# Swaps in a minibinder against an Acinetobacter baumannii site-specific integrase

The target was a site-specific integrase from Acinetobacter baumannii, or possibly one domain of it.

Target sequence: MLDREILLKKWLDEYLLANKSNETIYTLKNSLNLFFEYTNLALEEIEASDIRTFIAYRAQNGVGVSPLKKNISAIRTFFHYLTKEKLI

Starting binder sequence: SKEEEELRKFYEEIEKKLEEIEKLAEDFSPEAKKEAENIKNDIVDLIEEGEFEDLKYDKLSRELILDLAEYAVKQVKKMGKEEKDKKGKKGKNN

The two are predicted to dock like this:
Amino acid sequence: MLDREILLKKWLDEYLLANKSNETIYTLKNSLNLFFEYTNLALEEIEASDIRTFIAYRAQNGVGVSPLKKNISAIRTFFHYLTKEKLI
Amino acid sequence: SKEEEELRKFYEEIEKKLEEIEKLAEDFSPEAKKEAENIKNDIVDLIEEGEFEDLKYDKLSRELILDLAEYAVKQVKKMGKEEKDKKGKKGKNN
């Protein structure tokens, strides 16, 4: 079972090493934490429908375009990283 | 890598266009509705021209971006409708 918190930290450390701002790193972390609070699924159990459902849920609750855009971008980038590094 | 740089630029362009639509939500004119729809169509064109289908989560992200673009346009149309209704209501009150 993949540890979501460990892999999230590993990914965010790449941004720290690339000298990205703390604001950027905090925004990415926040977005993924919102997603992880929404679902208890392990990383290997998460499917496209789970991500789509999360975004739809936030939109239905009145979340604006800019935060939703950030959620989508952060989630895409995290899972792209996991896939490229063969961690899932 | 070159593919990763192209993907980054692709999403940067998408994000700029979504921001343009967001700003149009502050404009209550019929022109804002048309412009928002035009920008959404530009996003559709960018997605259809993109050749990144080999990556599972990038395909999902493109589908979510289309949904988000439609949501953004809906917000612009909602604001324009609300402004029109207020003017009509104010002009005649029985």

Nothing here was measured experimentally; all structures and binding effects were computational predictions.

## Leu64Tyr

For binding to the target, Leu64Tyr was predicted to be very harmful relative to the template, the best design so far, which here was the starting binder. Leu64, on binder helix 3, had rested against target Arg52, Ile55 and Ile72. With tyrosine, no reliable binding arrangement emerged, perhaps because its larger ring did not fit that space. Leucine stayed.

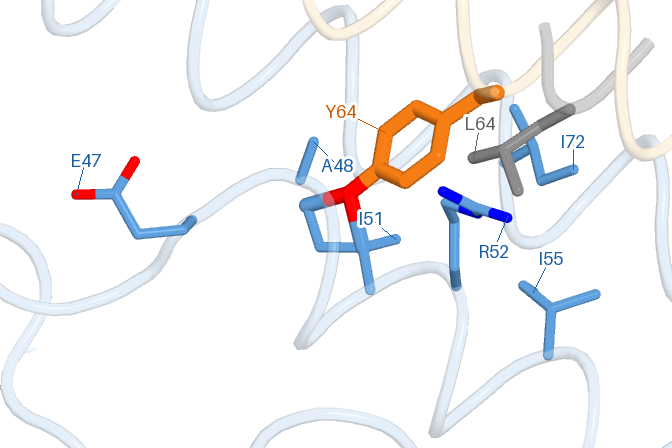
Leu64Tyr, with the old side chain in gray, the new one in orange, and target residues including Arg52, Ile55 and Ile72 in blue. Each close-up shows one of several predicted models, with close polar atoms joined by dashes; a bond that most other predictions lack is treated as absent in the text.

## Ser61Glu

As a variant of the template, Ser61Glu was modelled as an about equally effective binder. The helix 3 serine had touched target Arg76; glutamate added a salt bridge to it and reached target Ile72. Other contacts came and went, and losses such as the hydrogen bond from binder Asp58 to target His80 may have offset the gain. The swap was not kept.

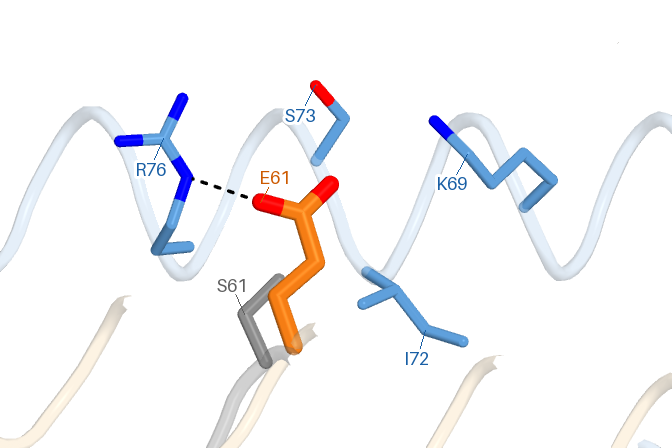
Ser61Glu beside target Ile72 and Arg76.

## Tyr11Met

In the prediction, Tyr11Met appeared highly detrimental to binding. Tyr11, on binder helix 1, had lain against target Arg76, and the methionine design could not be placed with confidence. That contact alone did not explain so large a decline. The template stood.

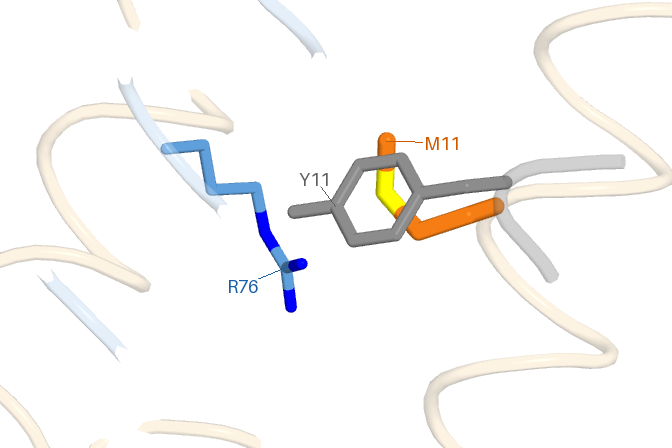
Tyr11Met with target Arg76.

## Glu15Asp

Carrying Glu15Asp, the modelled complex appeared more stable than the template's. The helix 1 glutamate had leaned on target Lys69, and aspartate kept that contact while adding a salt bridge. Being one carbon shorter, it probably held its negative charge in a better place to meet the lysine. This design became the template.

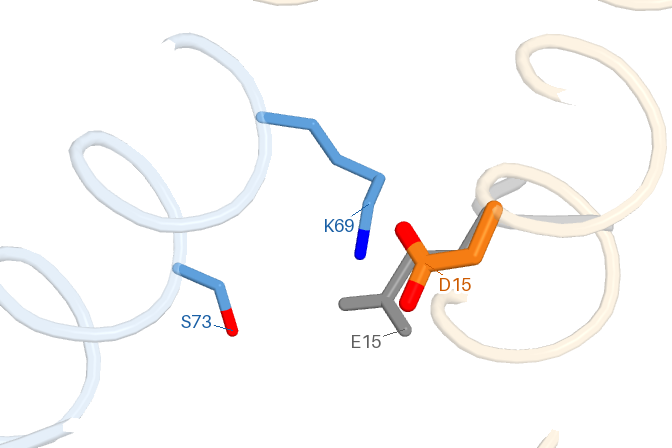
Glu15Asp near target Lys69 and Ser73.

## Leu60Phe/Leu64Trp

When Leu60Phe/Leu64Trp was introduced, the computed verdict for binding was severe impairment. On binder helix 3, Leu60 had covered target Ala48 and Ile51, while Leu64 met target Arg52, Ile55 and Ile72. The aromatic pair gave no convincing complex and was dropped. Crowding was a plausible cause, though neither swap could be blamed individually.

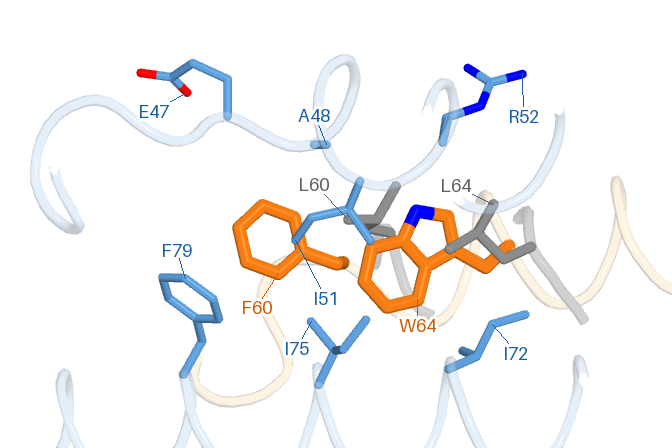
Leu60Phe/Leu64Trp among target Ala48, Ile51, Arg52 and Ile72.

## Glu26Lys

For predicted binding, Glu26Lys was essentially inconsequential. Neither side chain at this helix 1 position made lasting contact with the target, which probably explained why reversing the charge mattered so little. The template kept glutamate.

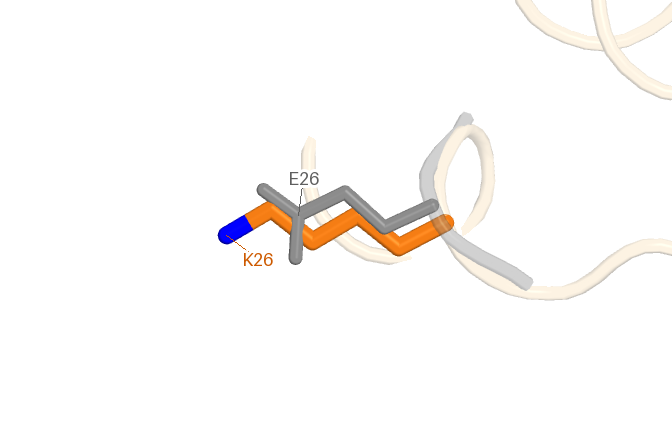
Glu26Lys, with no target residue near enough to draw.

## Leu68Met

Compared with the template, Leu68Met was predicted to be a much weaker binder. The binder's Leu68, on helix 3, had nestled among the target's Val65, Leu68, Lys69 and Ile72. Methionine is also hydrophobic, yet it left the binder's placement uncertain, suggesting that leucine's compact, branched shape mattered. The swap was discarded.

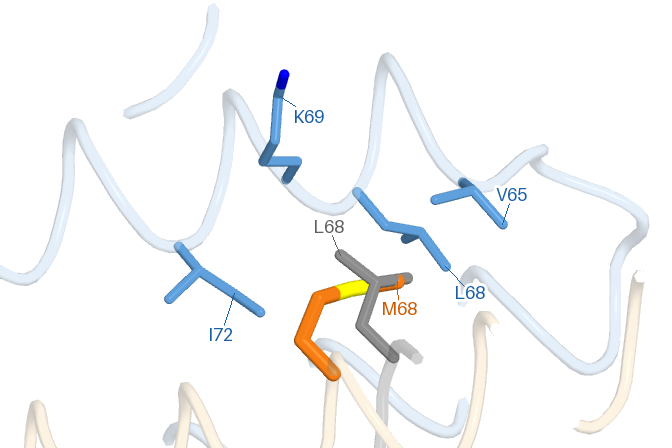
Leu68Met among target Val65, Leu68, Lys69 and Ile72.

## Leu60Arg

Leu60Arg appeared strongly detrimental to modelled binding. The helix 3 leucine had sat on target Ala48 and Ile51, whose nonpolar side chains offer a charge no partner. That mismatch, possibly with repulsion from target Arg52, may explain why no dependable complex was found. Leucine was retained.

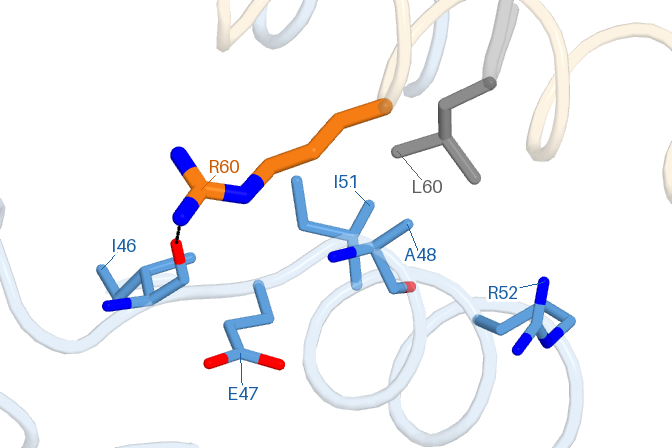
Leu60Arg beside target Ala48, Ile51 and Arg52.

## Leu7Lys

With Leu7Lys, the predicted complex appeared more stable than the template's. This helix 1 position had no steady hold on the target before or after. Elsewhere, binder Glu19 gained a salt bridge to target Lys69, and binder Leu55 and Tyr57 gained contacts with target His80 and Arg76, respectively. The benefit therefore seemed indirect. Lys7 joined Asp15 in the template.

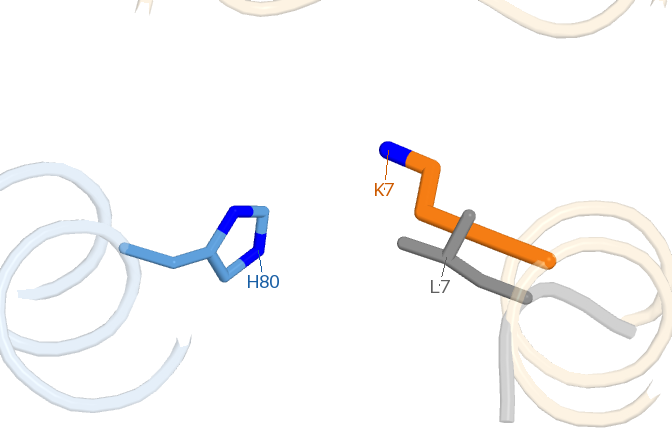
Leu7Lys with target His80.

## Tyr57Ser/Ala72Gln

Once Tyr57Ser/Ala72Gln was introduced, the prediction for binding was major impairment. On binder helix 3, Tyr57 had spread across target Ile51, Arg76, Phe79 and Ile88, and Ala72 had touched target Val65. No trustworthy arrangement remained. Serine removed a broad ring, while glutamine put polar bulk beside a valine; either could have been responsible, and neither was kept.

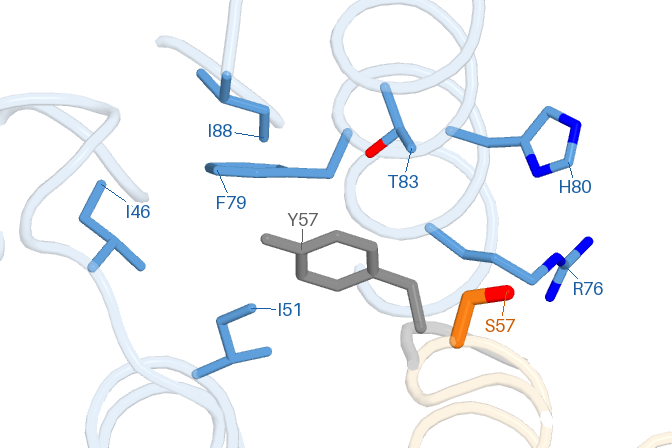
Tyr57Ser, laid onto the earlier design's pose, with target Ile51, Arg76, Phe79 and Ile88.

## Asp58Tyr

For binding to the target, Asp58Tyr was computed to be very harmful. In this template the helix 3 aspartate only grazed target Arg76, yet the tyrosine design had no well-defined placement. Added bulk or the loss of negative charge near arginine may have mattered, but so light a contact left the cause unclear. Aspartate stayed.

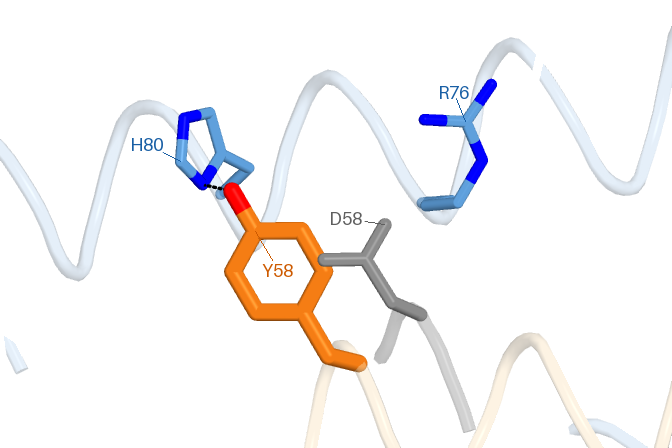
Asp58Tyr near target Arg76 and His80.

## Met79Lys

As a variant of the template, Met79Lys was expected to bind about equally well. Neither residue at this helix 3 position engaged the target consistently. Binder Tyr57 picked up a contact with target His80, to no evident advantage, and the template was unchanged.

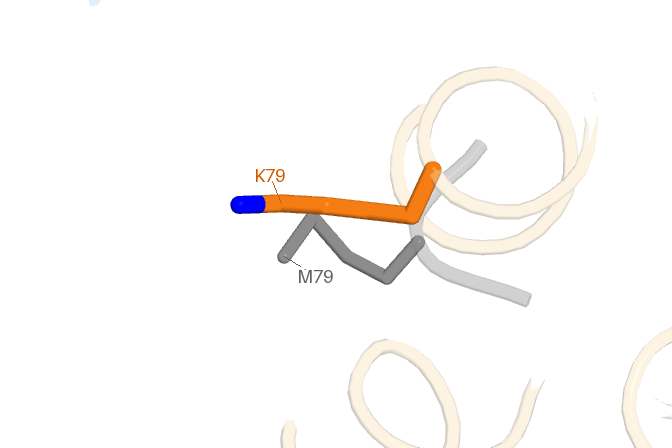
Met79Lys, with no target residue within drawing range.

## Leu60Lys

Leu60Lys appeared severely detrimental to predicted binding. Leucine's fit between helix 3 and target Ala48 and Ile51 gave way to an uncertain complex, as it had with arginine. This strengthened the inference that the patch disfavored a long, positively charged side chain. The swap was dropped.

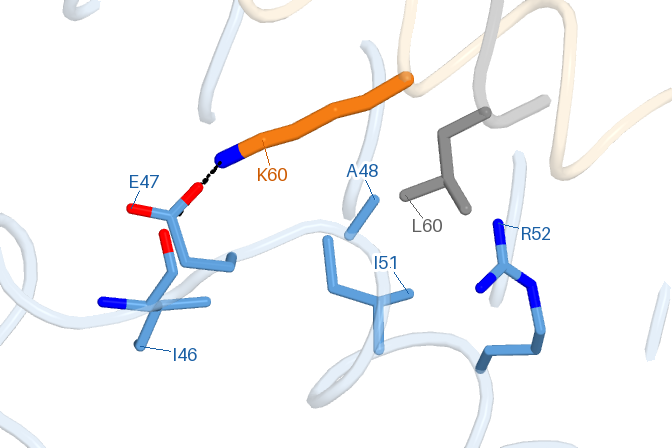
Leu60Lys beside target Ala48, Ile51 and Arg52.

## Asp15Gln/Tyr71Phe

Carrying Asp15Gln/Tyr71Phe, the computed complex appeared far less stable than the template's. Asp15, on binder helix 1, had met target Lys69. Tyr71, on binder helix 3, had lain against target Ala59, Gly64, Val65 and Leu68 and hydrogen-bonded to the backbone of target Val63. The new design could not be positioned reliably and was set aside. Losing aspartate's charge, tyrosine's hydroxyl or both could have accounted for this.

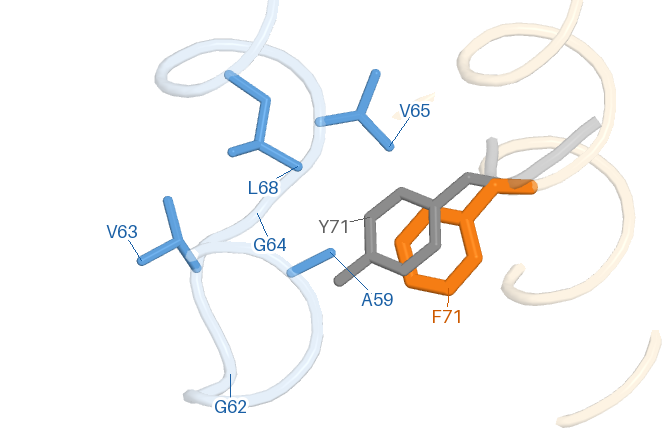
Tyr71Phe with target Ala59, Val63, Val65 and Leu68.

## Arg8Glu/Lys81Glu

When Arg8Glu/Lys81Glu was introduced, the predicted verdict for binding was improvement. Neither position, on helices 1 and 3 respectively, held a steady target contact before or after, although binder Tyr57 gained one with target His80. A more negative binder may have suited the target's arginines and lysine at this site, but the swaps' contributions could not be separated. Both entered the template.

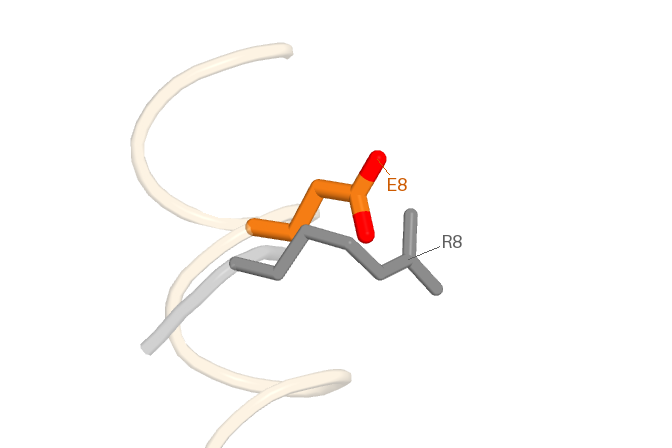
Arg8Glu, with no target residue close enough to show.

## Tyr11Arg

For modelled binding, Tyr11Arg was very harmful. The helix 1 tyrosine had rested on target Arg76, and its replacement yielded no credible arrangement. Repulsion between the arginines was possible, but could not explain why neutral methionine had also fared badly. The template stood.

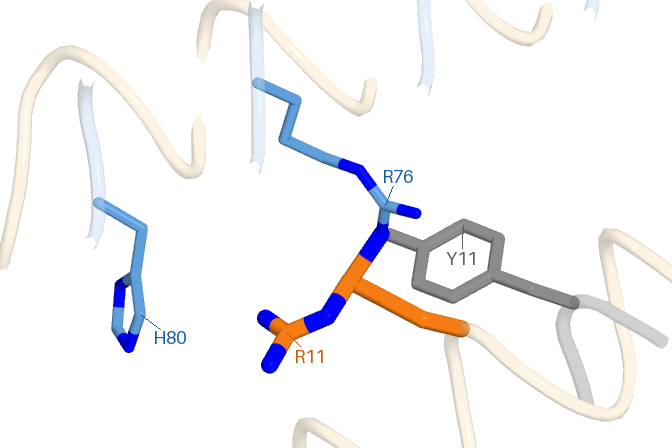
Tyr11Arg near target Arg76 and His80.

## Glu63Asp

Relative to the template, Glu63Asp was a weaker predicted binder. The helix 3 glutamate had formed a salt bridge with target Arg52, which aspartate only brushed. Binder Leu68 gained contact with target Ile72, while binder Tyr57 lost target Arg76. The shortening that had helped at position 15 apparently cost needed reach here, and glutamate stayed.

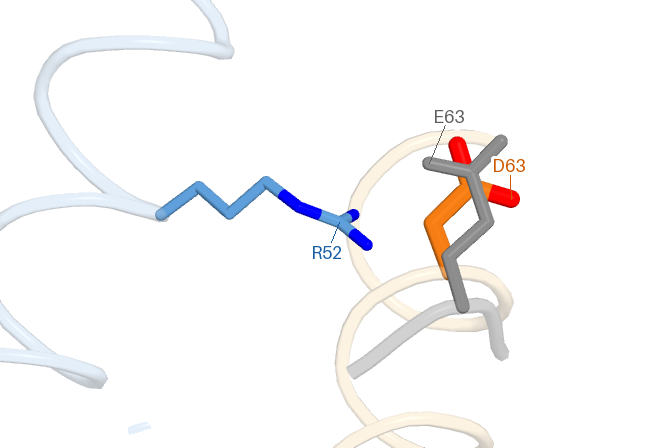
Glu63Asp with target Arg52.

## Tyr11Leu/Glu22Leu

Tyr11Leu/Glu22Leu appeared beneficial to predicted binding. On binder helix 1, Tyr11 had touched target Arg76, and Glu22 had touched target Val65 and Ser66. Neither leucine kept a steady contact, and the binder shifted on the target. Its helix 2 now brought Ile39 against target Val65 and Asp42 against target Ser66 and Lys69. Meanwhile, binder Asp15 and Leu18 left target Lys69, and binder Tyr57 left target Ile51. The gain probably came from this rearrangement and could not be assigned to either swap alone. Both were kept.

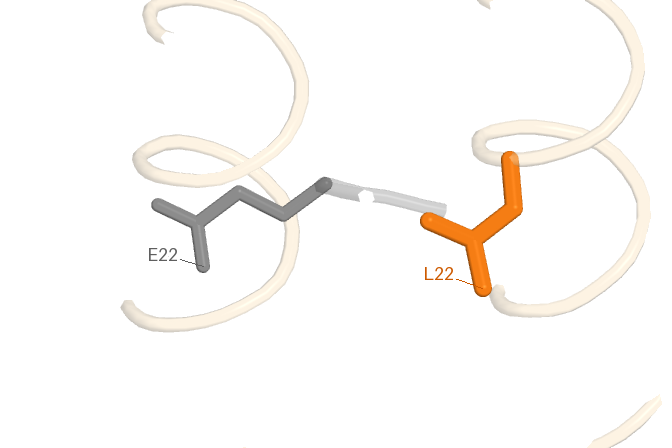
Glu22Leu, with the old binder laid onto the new pose and no target residue near enough to draw.

## Leu7Lys/Arg8Glu/Tyr11Leu/Glu15Asp/Glu22Leu/Lys81Glu

The best design overall carried these swaps. It was predicted to bind far better than the starting binder, with a confidently modelled interface.

Final sequence: SKEEEEKEKFLEEIDKKLEEILKLAEDFSPEAKKEAENIKNDIVDLIEEGEFEDLKYDKLSRELILDLAEYAVKQVKKMGEEEKDKKGKKGKNN

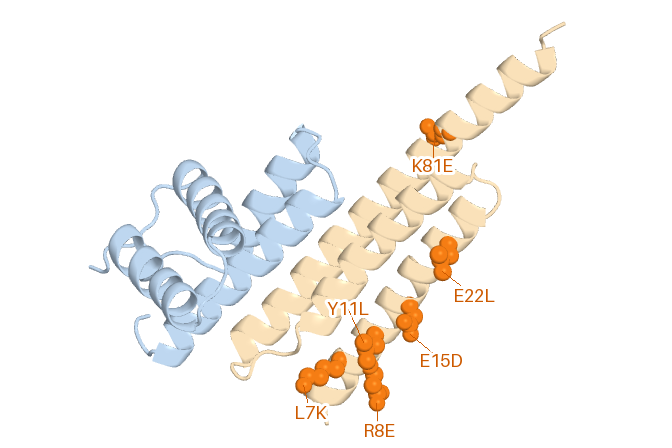
The whole final complex, with the target in pale blue, the binder in pale orange, and side chains that differ from the start as orange spheres.

## What this target wants from a binder

The predictions favored a closely fitted hydrophobic core on binder helix 3. In the final complex, Leu60 met target Ala48 and Arg52; Leu64 met target Ile51, Arg52 and Ile72; and Leu68 met target Val65, Leu68, Lys69 and Ile72. Binder tyrosines flanked this core, with Tyr57 on target Phe79 and Thr83, and Tyr71 hydrogen-bonded to the backbone of target Val63. Both seemed worth preserving, though each was changed only alongside another swap.

Around that core, the predictions favored acidic side chains of suitable length facing positive charges. Binder Glu63 and Asp67 paired with target Arg52, binder Asp45 with target Lys69, and binder Glu49 with target Arg76. Binder helix 2, which also contributed Ile39, Asp42 and Leu46, had taken over from helix 1.

The predictions argued against aromatic bulk in the leucine core, positive charge at binder position 60, methionine at 68, tyrosine at 58, a shorter acid at 63 and, before the shift, methionine or arginine at 11. They favored leaving the binding face of helix 3 intact and adjusting residues outside it.